# A nanobody at the surface of a YcfA family protein

The starting design is a nanobody that rests all three binding loops (CDR1, CDR2 and CDR3) against its target, a YcfA family protein from the Parcubacteria group. All structures and binding outcomes here come from calculation, not experiment.

Target sequence: MPKKQNVTNRQFQQFLIYVGCSFKRSKGDHFVYVRPDLLRPVIVPKDNPIPQFIVRNNLKLLGMSWEEFFNIIDRM

Starting design: EVQLVESGGGVVQPGGSLRLSCAASGFTVEEYPMYWYRQAAGIERELIASINKLGLIAYVKSVKGRFTISRDNSENTMYLQMNSLRAEDTGLYYCATRTFDIRRTRFVFHWGQGTLVTVSS

Here is the predicted structure of the unmutated complex.
Amino acid sequence: MPKKQNVTNRQFQQFLIYVGCSFKRSKGDHFVYVRPDLLRPVIVPKDNPIPQFIVRNNLKLLGMSWEEFFNIIDRM
Amino acid sequence: EVQLVESGGGVVQPGGSLRLSCAASGFTVEEYPMYWYRQAAGIERELIASINKLGLIAYVKSVKGRFTISRDNSENTMYLQMNSLRAEDTGLYYCATRTFDIRRTRFVFHWGQGTLVTVSS
Repeated sequence: MPKKQNVTNRQFQQFLIYVGCSFKRSKGDHFVYVRPDLLRPVIVPKDNPIPQFIVRNNLKLLGMSWEEFFNIIDRM
Repeated sequence: EVQLVESGGGVVQPGGSLRLSCAASGFTVEEYPMYWYRQAAGIERELIASINKLGLIAYVKSVKGRFTISRDNSENTMYLQMNSLRAEDTGLYYCATRTFDIRRTRFVFHWGQGTLVTVSS
């Protein structure tokens, strides 16, 4: 299985804006983003790069596949 | 054309059950995020249950364990099974879906007309 790529904190935050989320607050170790159709916020750790399982869990919340995510990232 | 039609609302006693239906046309329910909202008198419409195209289901705390969202792709219909109903569940129930315009970075919601649920003794 080829290593795809690390996802930076900045890259993921830009992606969240792109897909309609809004920044809500910065907390000690994470950022909080919201979208009206999500029943829980999207939590973005301040770690860089973001741990892959956190990216995966956030994409599942957003209803987005890895393929869709990387296609969007590549065009950003 | 996207259309959503809710049905199944009515009057029930506390502790009772109802099953709401949301018949969809103009799109396939399994391919889009689907939502149930409710609106009680004097309160803003609130999101209470959702299912996304990856099958992730979520509920607000006040209905979790009592309400179950599901869909029947062969009937192109979403459901909300509501059990153990309480007076506070009284309100107008809406189904909704959304599309996201990536170029404009905004989503467009499509709403049904709503179906009334009244929980009273």

Numbering runs sequentially along each chain, not by an antibody scheme. The binder's Tyr35, Leu47, Arg98 and Phe109 gather around Asp37 in a target loop. CDR2 lies along the target's Leu39, Lys60, Leu61, Gly63 and Met64 and reaches its Glu68, while CDR3 meets its helical Tyr18 and Val19. Each step alters the parent sequence, meaning the best design so far, and only improvements are carried forward.

## CDR2 and the aromatic residues of CDR3

What happens with isoleucine in place of Ala58 in CDR2 and leucine in place of Phe100 in CDR3? The pair underperforms in silico. Originally, Ala58 rests against the target's Leu39, and Phe100 against its Tyr18 and Val19. The variant cannot be placed reliably on the target, so its contacts are unknown, and neither replacement can be blamed alone.

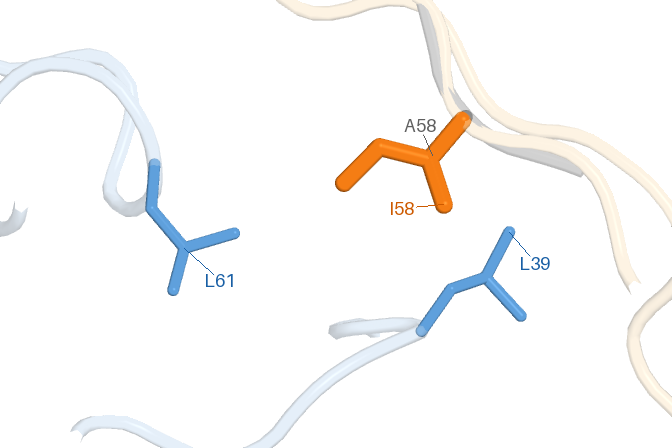
Isoleucine (orange) in place of Ala58 (gray), laid onto the earlier design's pose, with target residues Leu39 and Leu61 in blue. The close-ups each come from a single predicted structure, whose polar contacts are dashed; the discussion ignores those that don't recur across predictions.

How does phenylalanine in place of Tyr59 in CDR2 fare? Predicted binding is essentially unchanged, and the parent sequence stays. Either ring only grazes the target's Leu39, which suggests that the tyrosine hydroxyl adds little to the interface.

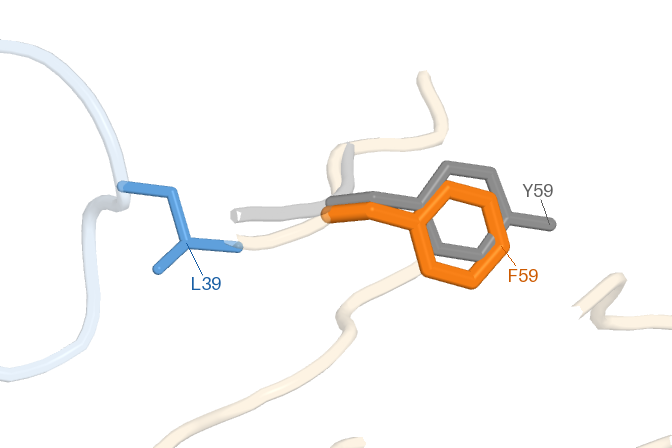
Phenylalanine in place of Tyr59, beside the target's Leu39.

What about phenylalanine in place of Leu54, also in CDR2? This variant is predicted to bind far more tightly and becomes the parent sequence. Leucine touches the target's Gly63 and Met64, and the ring extends that reach to Lys60 and Ser65. A broad, flat side chain probably suits the backbone exposed around a glycine. That apparently outweighs losing the hydrogen bond from binder Asn52 to the backbone of target Leu61, and the contact of binder Leu56 with target Lys60.

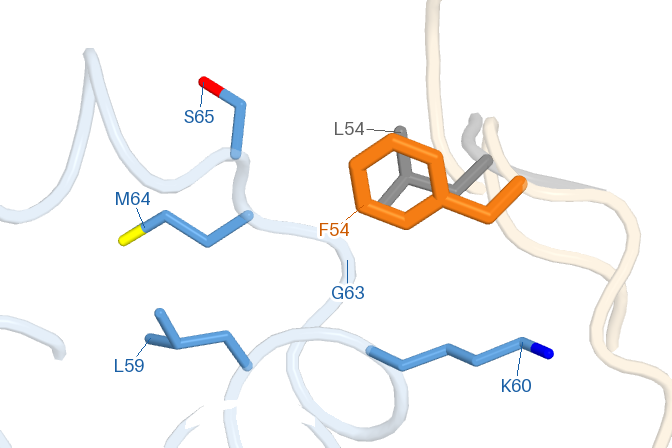
Phenylalanine in place of Leu54, with the target's Lys60, Gly63, Met64 and Ser65.

What does tyrosine in place of Phe107 do in CDR3? It gives a poorer predicted binder. Phenylalanine lies against the target's Val19 and Gly20, whereas tyrosine leans on its Arg35 and hydrogen-bonds to it. Binder Ile102 also picks up target Tyr18, but the new contacts seem not to repay the loss of the old ones.

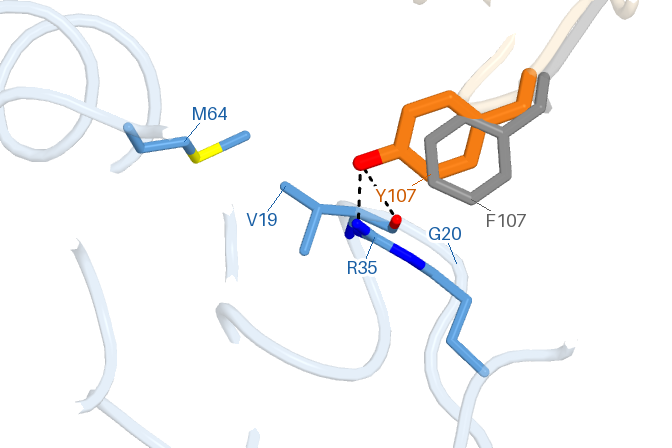
Tyrosine in place of Phe107, with the target's Val19, Gly20, Arg35 and Met64.

How does CDR2 respond to alanine in place of Leu56? The result is a large predicted loss. Leucine makes hydrophobic contact with the target's Leu61, while alanine merely brushes its Lys60 and is probably too short to cover that surface. Binder Thr105 also loses touch with target Tyr18.

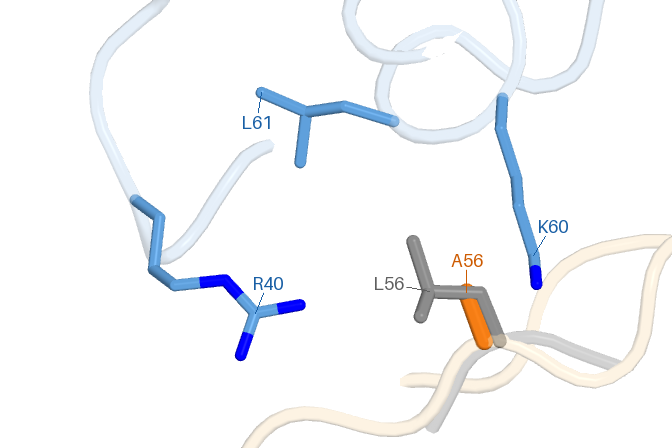
Alanine in place of Leu56, with the target's Arg40, Lys60 and Leu61.

And aspartate in place of nearby Ala58? This step outperforms the parent sequence in silico and is carried forward. Aspartate keeps alanine's contact with the target's Leu39 and also reaches its Arg40, forming a salt bridge. Pairing with that positive charge is the likely source of the gain.

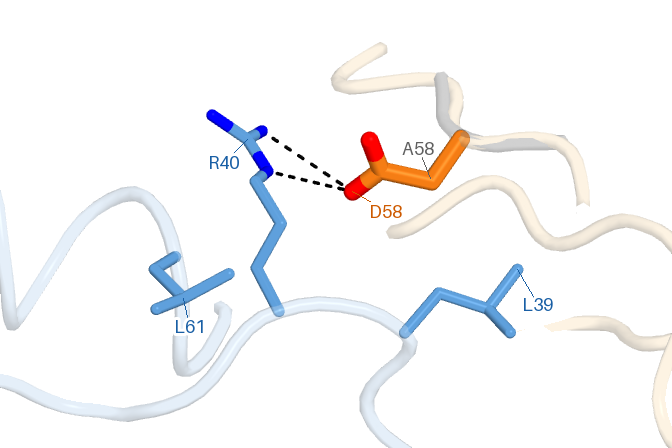
Aspartate in place of Ala58, with the target's Leu39, Arg40 and Leu61.

What follows from glycine in place of Lys53 in CDR2? The variant is expected to be a much weaker binder. Lysine forms a salt bridge with the target's Glu68, and glycine makes no lasting contact, although binder Phe54 gains one with target Lys60. The missing charge pair probably explains the loss, perhaps along with a more flexible loop.

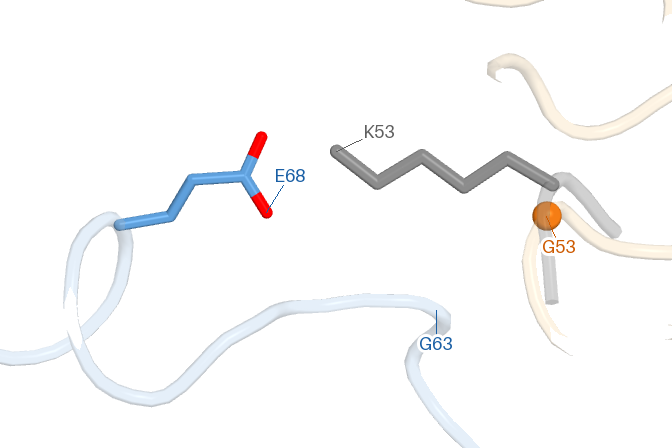
Glycine in place of Lys53, with the target's Gly63 and Glu68.

How do glutamate in place of Asp58 and isoleucine in place of Phe107 fare together? They underperform by a wide margin in silico. Glutamate preserves the contact with target Leu39 and the salt bridge to target Arg40. Phenylalanine here rests on the target's Val19, while isoleucine only skims that residue and target Arg35. Looser packing or the longer acid could be responsible, and this step does not separate them.

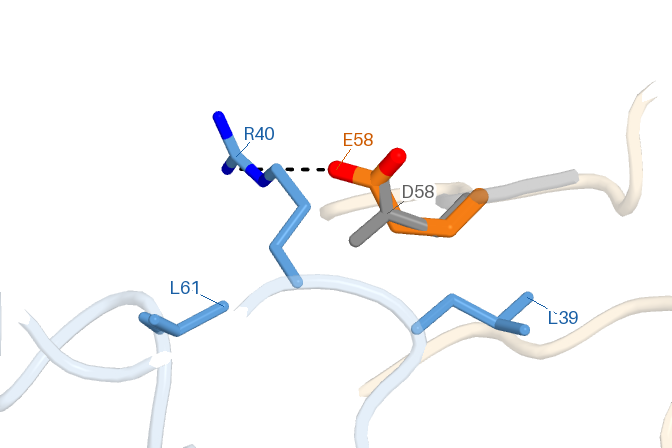
Glutamate in place of Asp58, with the target's Leu39, Arg40 and Leu61.

What comes of histidine in place of Leu56, combined with leucine in place of Phe100? Binding is predicted to be far weaker. Histidine still touches target Leu61 and trades leucine's packing against target Arg40 for a hydrogen bond. Position 100 loses its faint contact with target Tyr18. Binder Arg98 also gives up its hydrogen bond to the backbone of target Val19 and its contact with target Arg35, so the cost may lie in either loop.

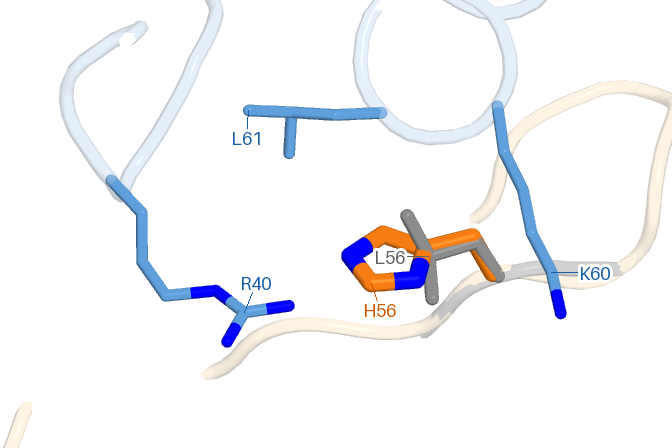
Histidine in place of Leu56, with the target's Arg40, Lys60 and Leu61.

## The target loop from Asp37 to Arg40

What does lysine in place of Tyr35 do in CDR1? It makes a much poorer predicted binder. Tyrosine lies against the target's Asp37 and hydrogen-bonds to it. Lysine stays in contact but bonds to that residue's backbone, forming no salt bridge despite the opposite charges. Contacts appear elsewhere, but binder Phe109 leaves Asp37 and binder Arg98 loses its bond to target Val19. Fit seems to matter more here than charge.

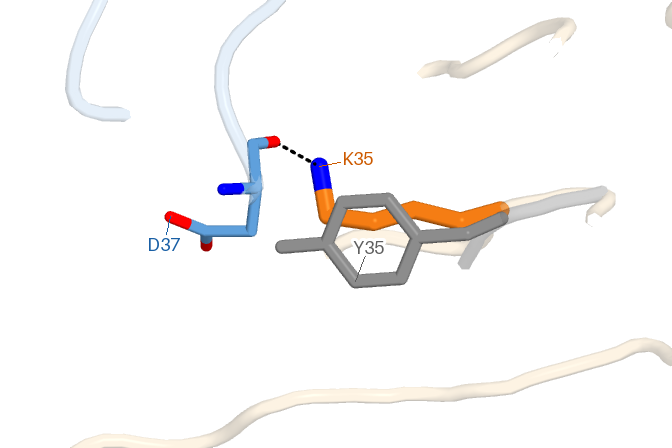
Lysine in place of Tyr35, beside the target's Asp37.

What about glycine in place of Tyr35? This replacement is predicted to bind more weakly. Without a side chain, the position loses both its packing and its hydrogen bond with target Asp37. A new contact between binder Leu47 and target Leu38 apparently does not compensate.

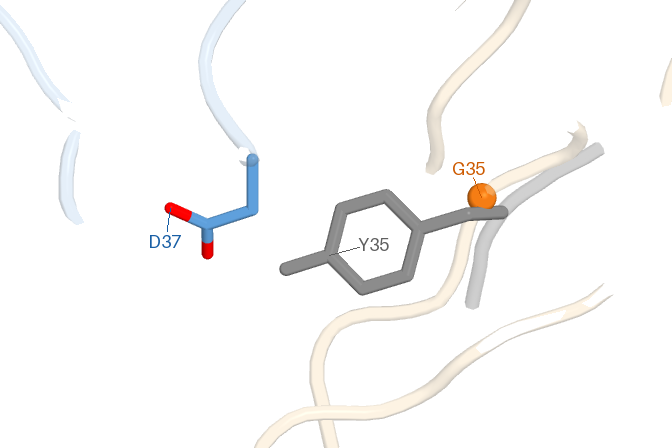
Glycine in place of Tyr35, beside the target's Asp37.

And isoleucine in place of Tyr35? The predicted loss is large. Isoleucine hardly reaches target Asp37, and its side chain cannot hydrogen-bond as tyrosine does. The binder's Asn52 and Arg98 also lose their respective links to target Gly63 and Val19. The contacts do not settle why glycine costs less, though an ill-fitting side chain may disturb its neighbors more than a gap does.

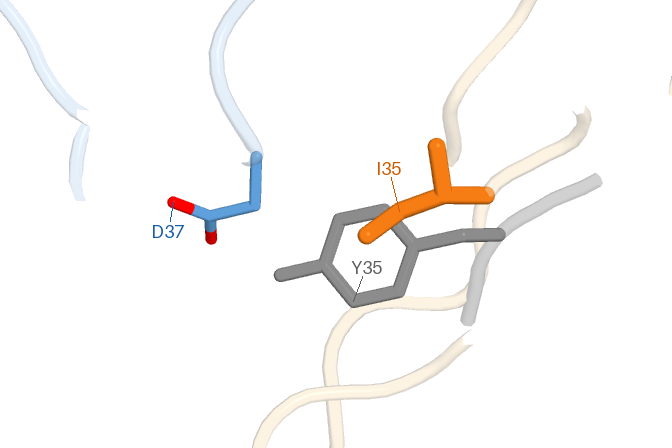
Isoleucine in place of Tyr35, beside the target's Asp37.

How does isoleucine in place of Asp58 fare in CDR2? It underperforms the parent sequence in silico. Isoleucine still touches the target's Leu39 and Arg40 but cannot form the salt bridge, which supports a role for aspartate's charge. The bond from binder Arg98 to target Val19 disappears as well.

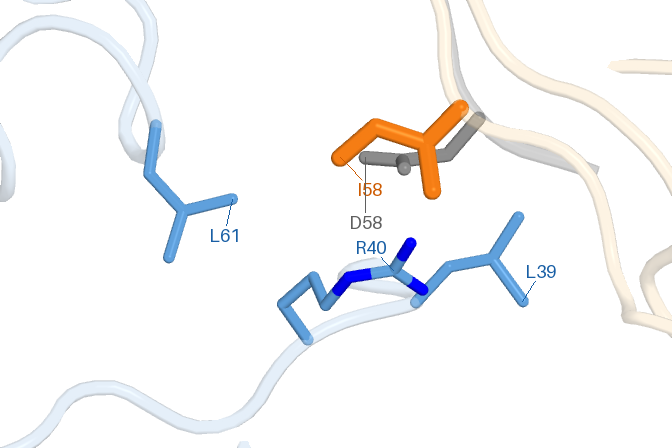
Isoleucine in place of Asp58, with the target's Leu39, Arg40 and Leu61.

What happens with arginine in place of Ser50 and histidine in place of Leu56, both in CDR2? The variant is expected to be a far weaker binder. In the parent sequence, Ser50 grazes target Leu39, and Leu56 lies against target Arg40 and Leu61. The variant's position is too uncertain to read contacts from, so crowding or charge repulsion by the new arginine is only a guess.

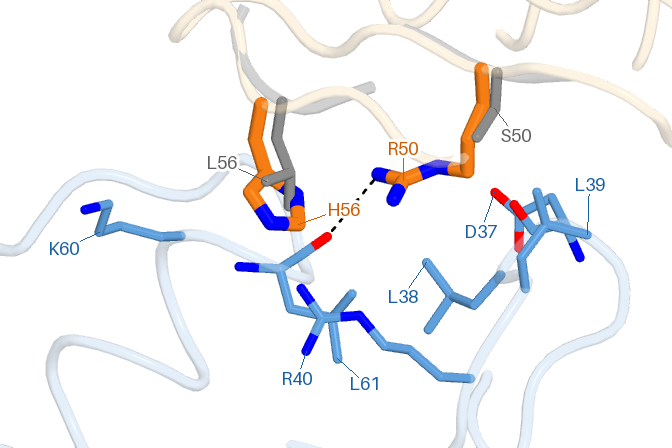
Arginine in place of Ser50 and histidine in place of Leu56, with the target's Asp37 to Arg40, Lys60 and Leu61.

## The surfaces around the target's Tyr18 and Gly63

How does CDR3 respond to proline in place of Thr105 and leucine in place of Phe107? Together they bring a predicted gain, and both join the parent sequence. Threonine has no stable contact, whereas proline settles against target Tyr18, and position 107 shifts from target Val19 to Arg35. Binder Phe100 gains target Val19, while binder Ile102 meets target Ile72 and hydrogen-bonds through its own backbone to Tyr18. Binder Arg98 loses its bond to Val19 and its packing against Arg35. Proline may steady a useful loop shape, but neither replacement is tested alone.

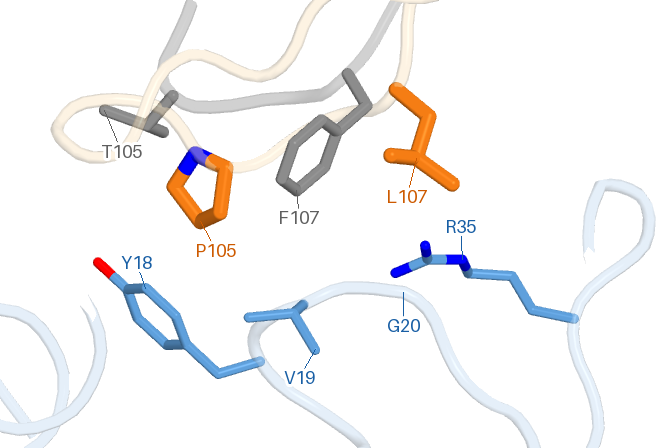
Proline in place of Thr105 and leucine in place of Phe107, with the target's Tyr18, Val19, Gly20 and Arg35.

What does threonine in place of Phe54 do in CDR2? It yields a poorer predicted binder. Threonine touches the target's Lys60 and Gly63 and hydrogen-bonds to the Lys60 backbone, but gives up the ring's contacts with target Met64 and Ser65. Binder Asn52 regains its bond to target Leu61, and binder Lys53 reaches Gly63. Even so, broad coverage appears to be worth more than the added hydrogen bonds.

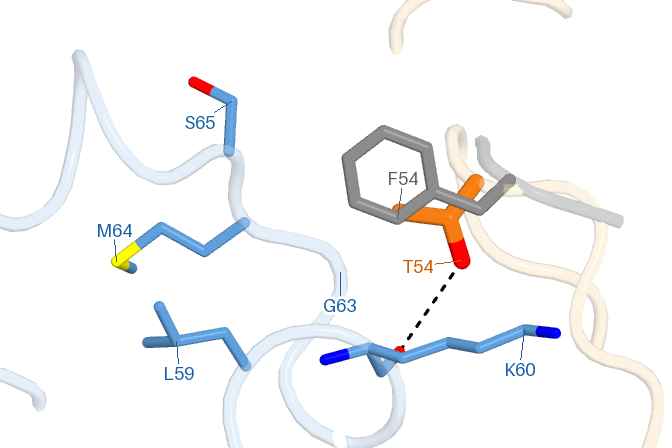
Threonine in place of Phe54, with the target's Lys60, Gly63, Met64 and Ser65.

What about aspartate in place of Leu107 in CDR3? The two are about level in silico, so leucine stays. Leucine rests against target Arg35, while aspartate only brushes it and target Val19. Binder Leu56 regains target Arg40 and binder Arg98 recovers its bond to Val19, which may offset the lighter contact.

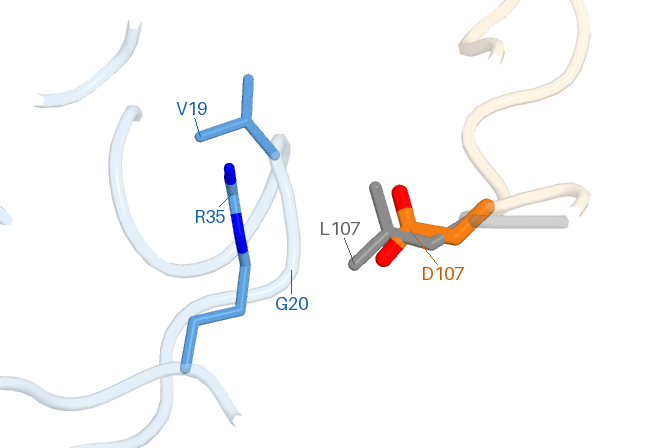
Aspartate in place of Leu107, with the target's Val19, Gly20 and Arg35.

How does serine in place of Asn52 fare in CDR2? It is predicted to bind much more weakly. Asparagine hydrogen-bonds to the backbone of target Lys60 and lies against target Gly63. Serine, though also polar, holds no contact and is probably too short to span the gap. Binder Leu56 loses target Leu61 too.

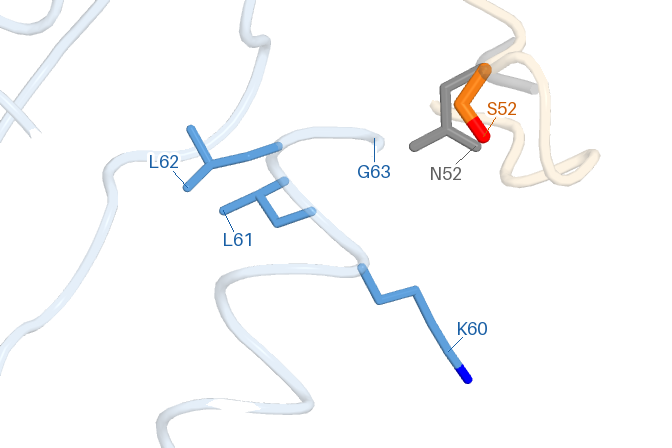
Serine in place of Asn52, with the target's Lys60, Leu61, Leu62 and Gly63.

## The whole interface

The best design overall carries phenylalanine in place of Leu54, aspartate in place of Ala58, proline in place of Thr105 and leucine in place of Phe107. It is a far better predicted binder than the start, and its interface is modelled with confidence.

Its sequence: EVQLVESGGGVVQPGGSLRLSCAASGFTVEEYPMYWYRQAAGIERELIASINKFGLIDYVKSVKGRFTISRDNSENTMYLQMNSLRAEDTGLYYCATRTFDIRRPRLVFHWGQGTLVTVSS

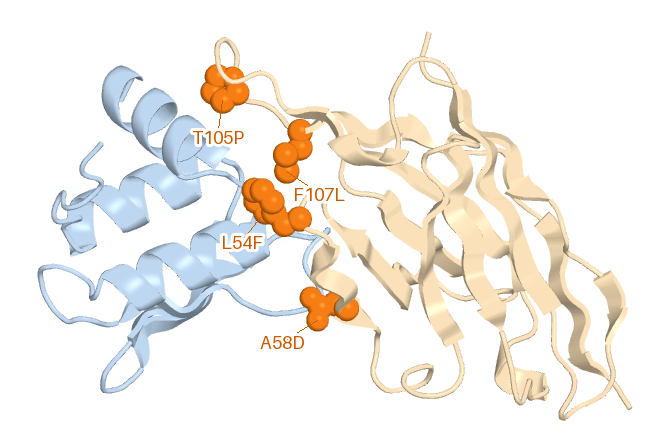
The whole final complex, with the target pale blue, the binder pale orange and the side chains that differ from the start as orange spheres.

The predictions favor a binder with tyrosine at position 35, hydrogen-bonded to the target's Asp37. In CDR2 they favor asparagine at 52 to reach the target backbone, a positive lysine at 53 for target Glu68, an aromatic ring at 54 across target Gly63 to Ser65, a hydrophobic leucine at 56 against target Leu61, and a negative aspartate at 58 for target Arg40. In CDR3 they favor proline at 105, beside target Tyr18, together with leucine or aspartate at 107.

The same predictions argue against shrinking the side chains at binder positions 52, 53, 54 and 56, removing the charge at 58, or putting lysine, glycine or isoleucine at 35. They also discourage trading established packing for a hydrogen bond, as with threonine at 54 or tyrosine at 107.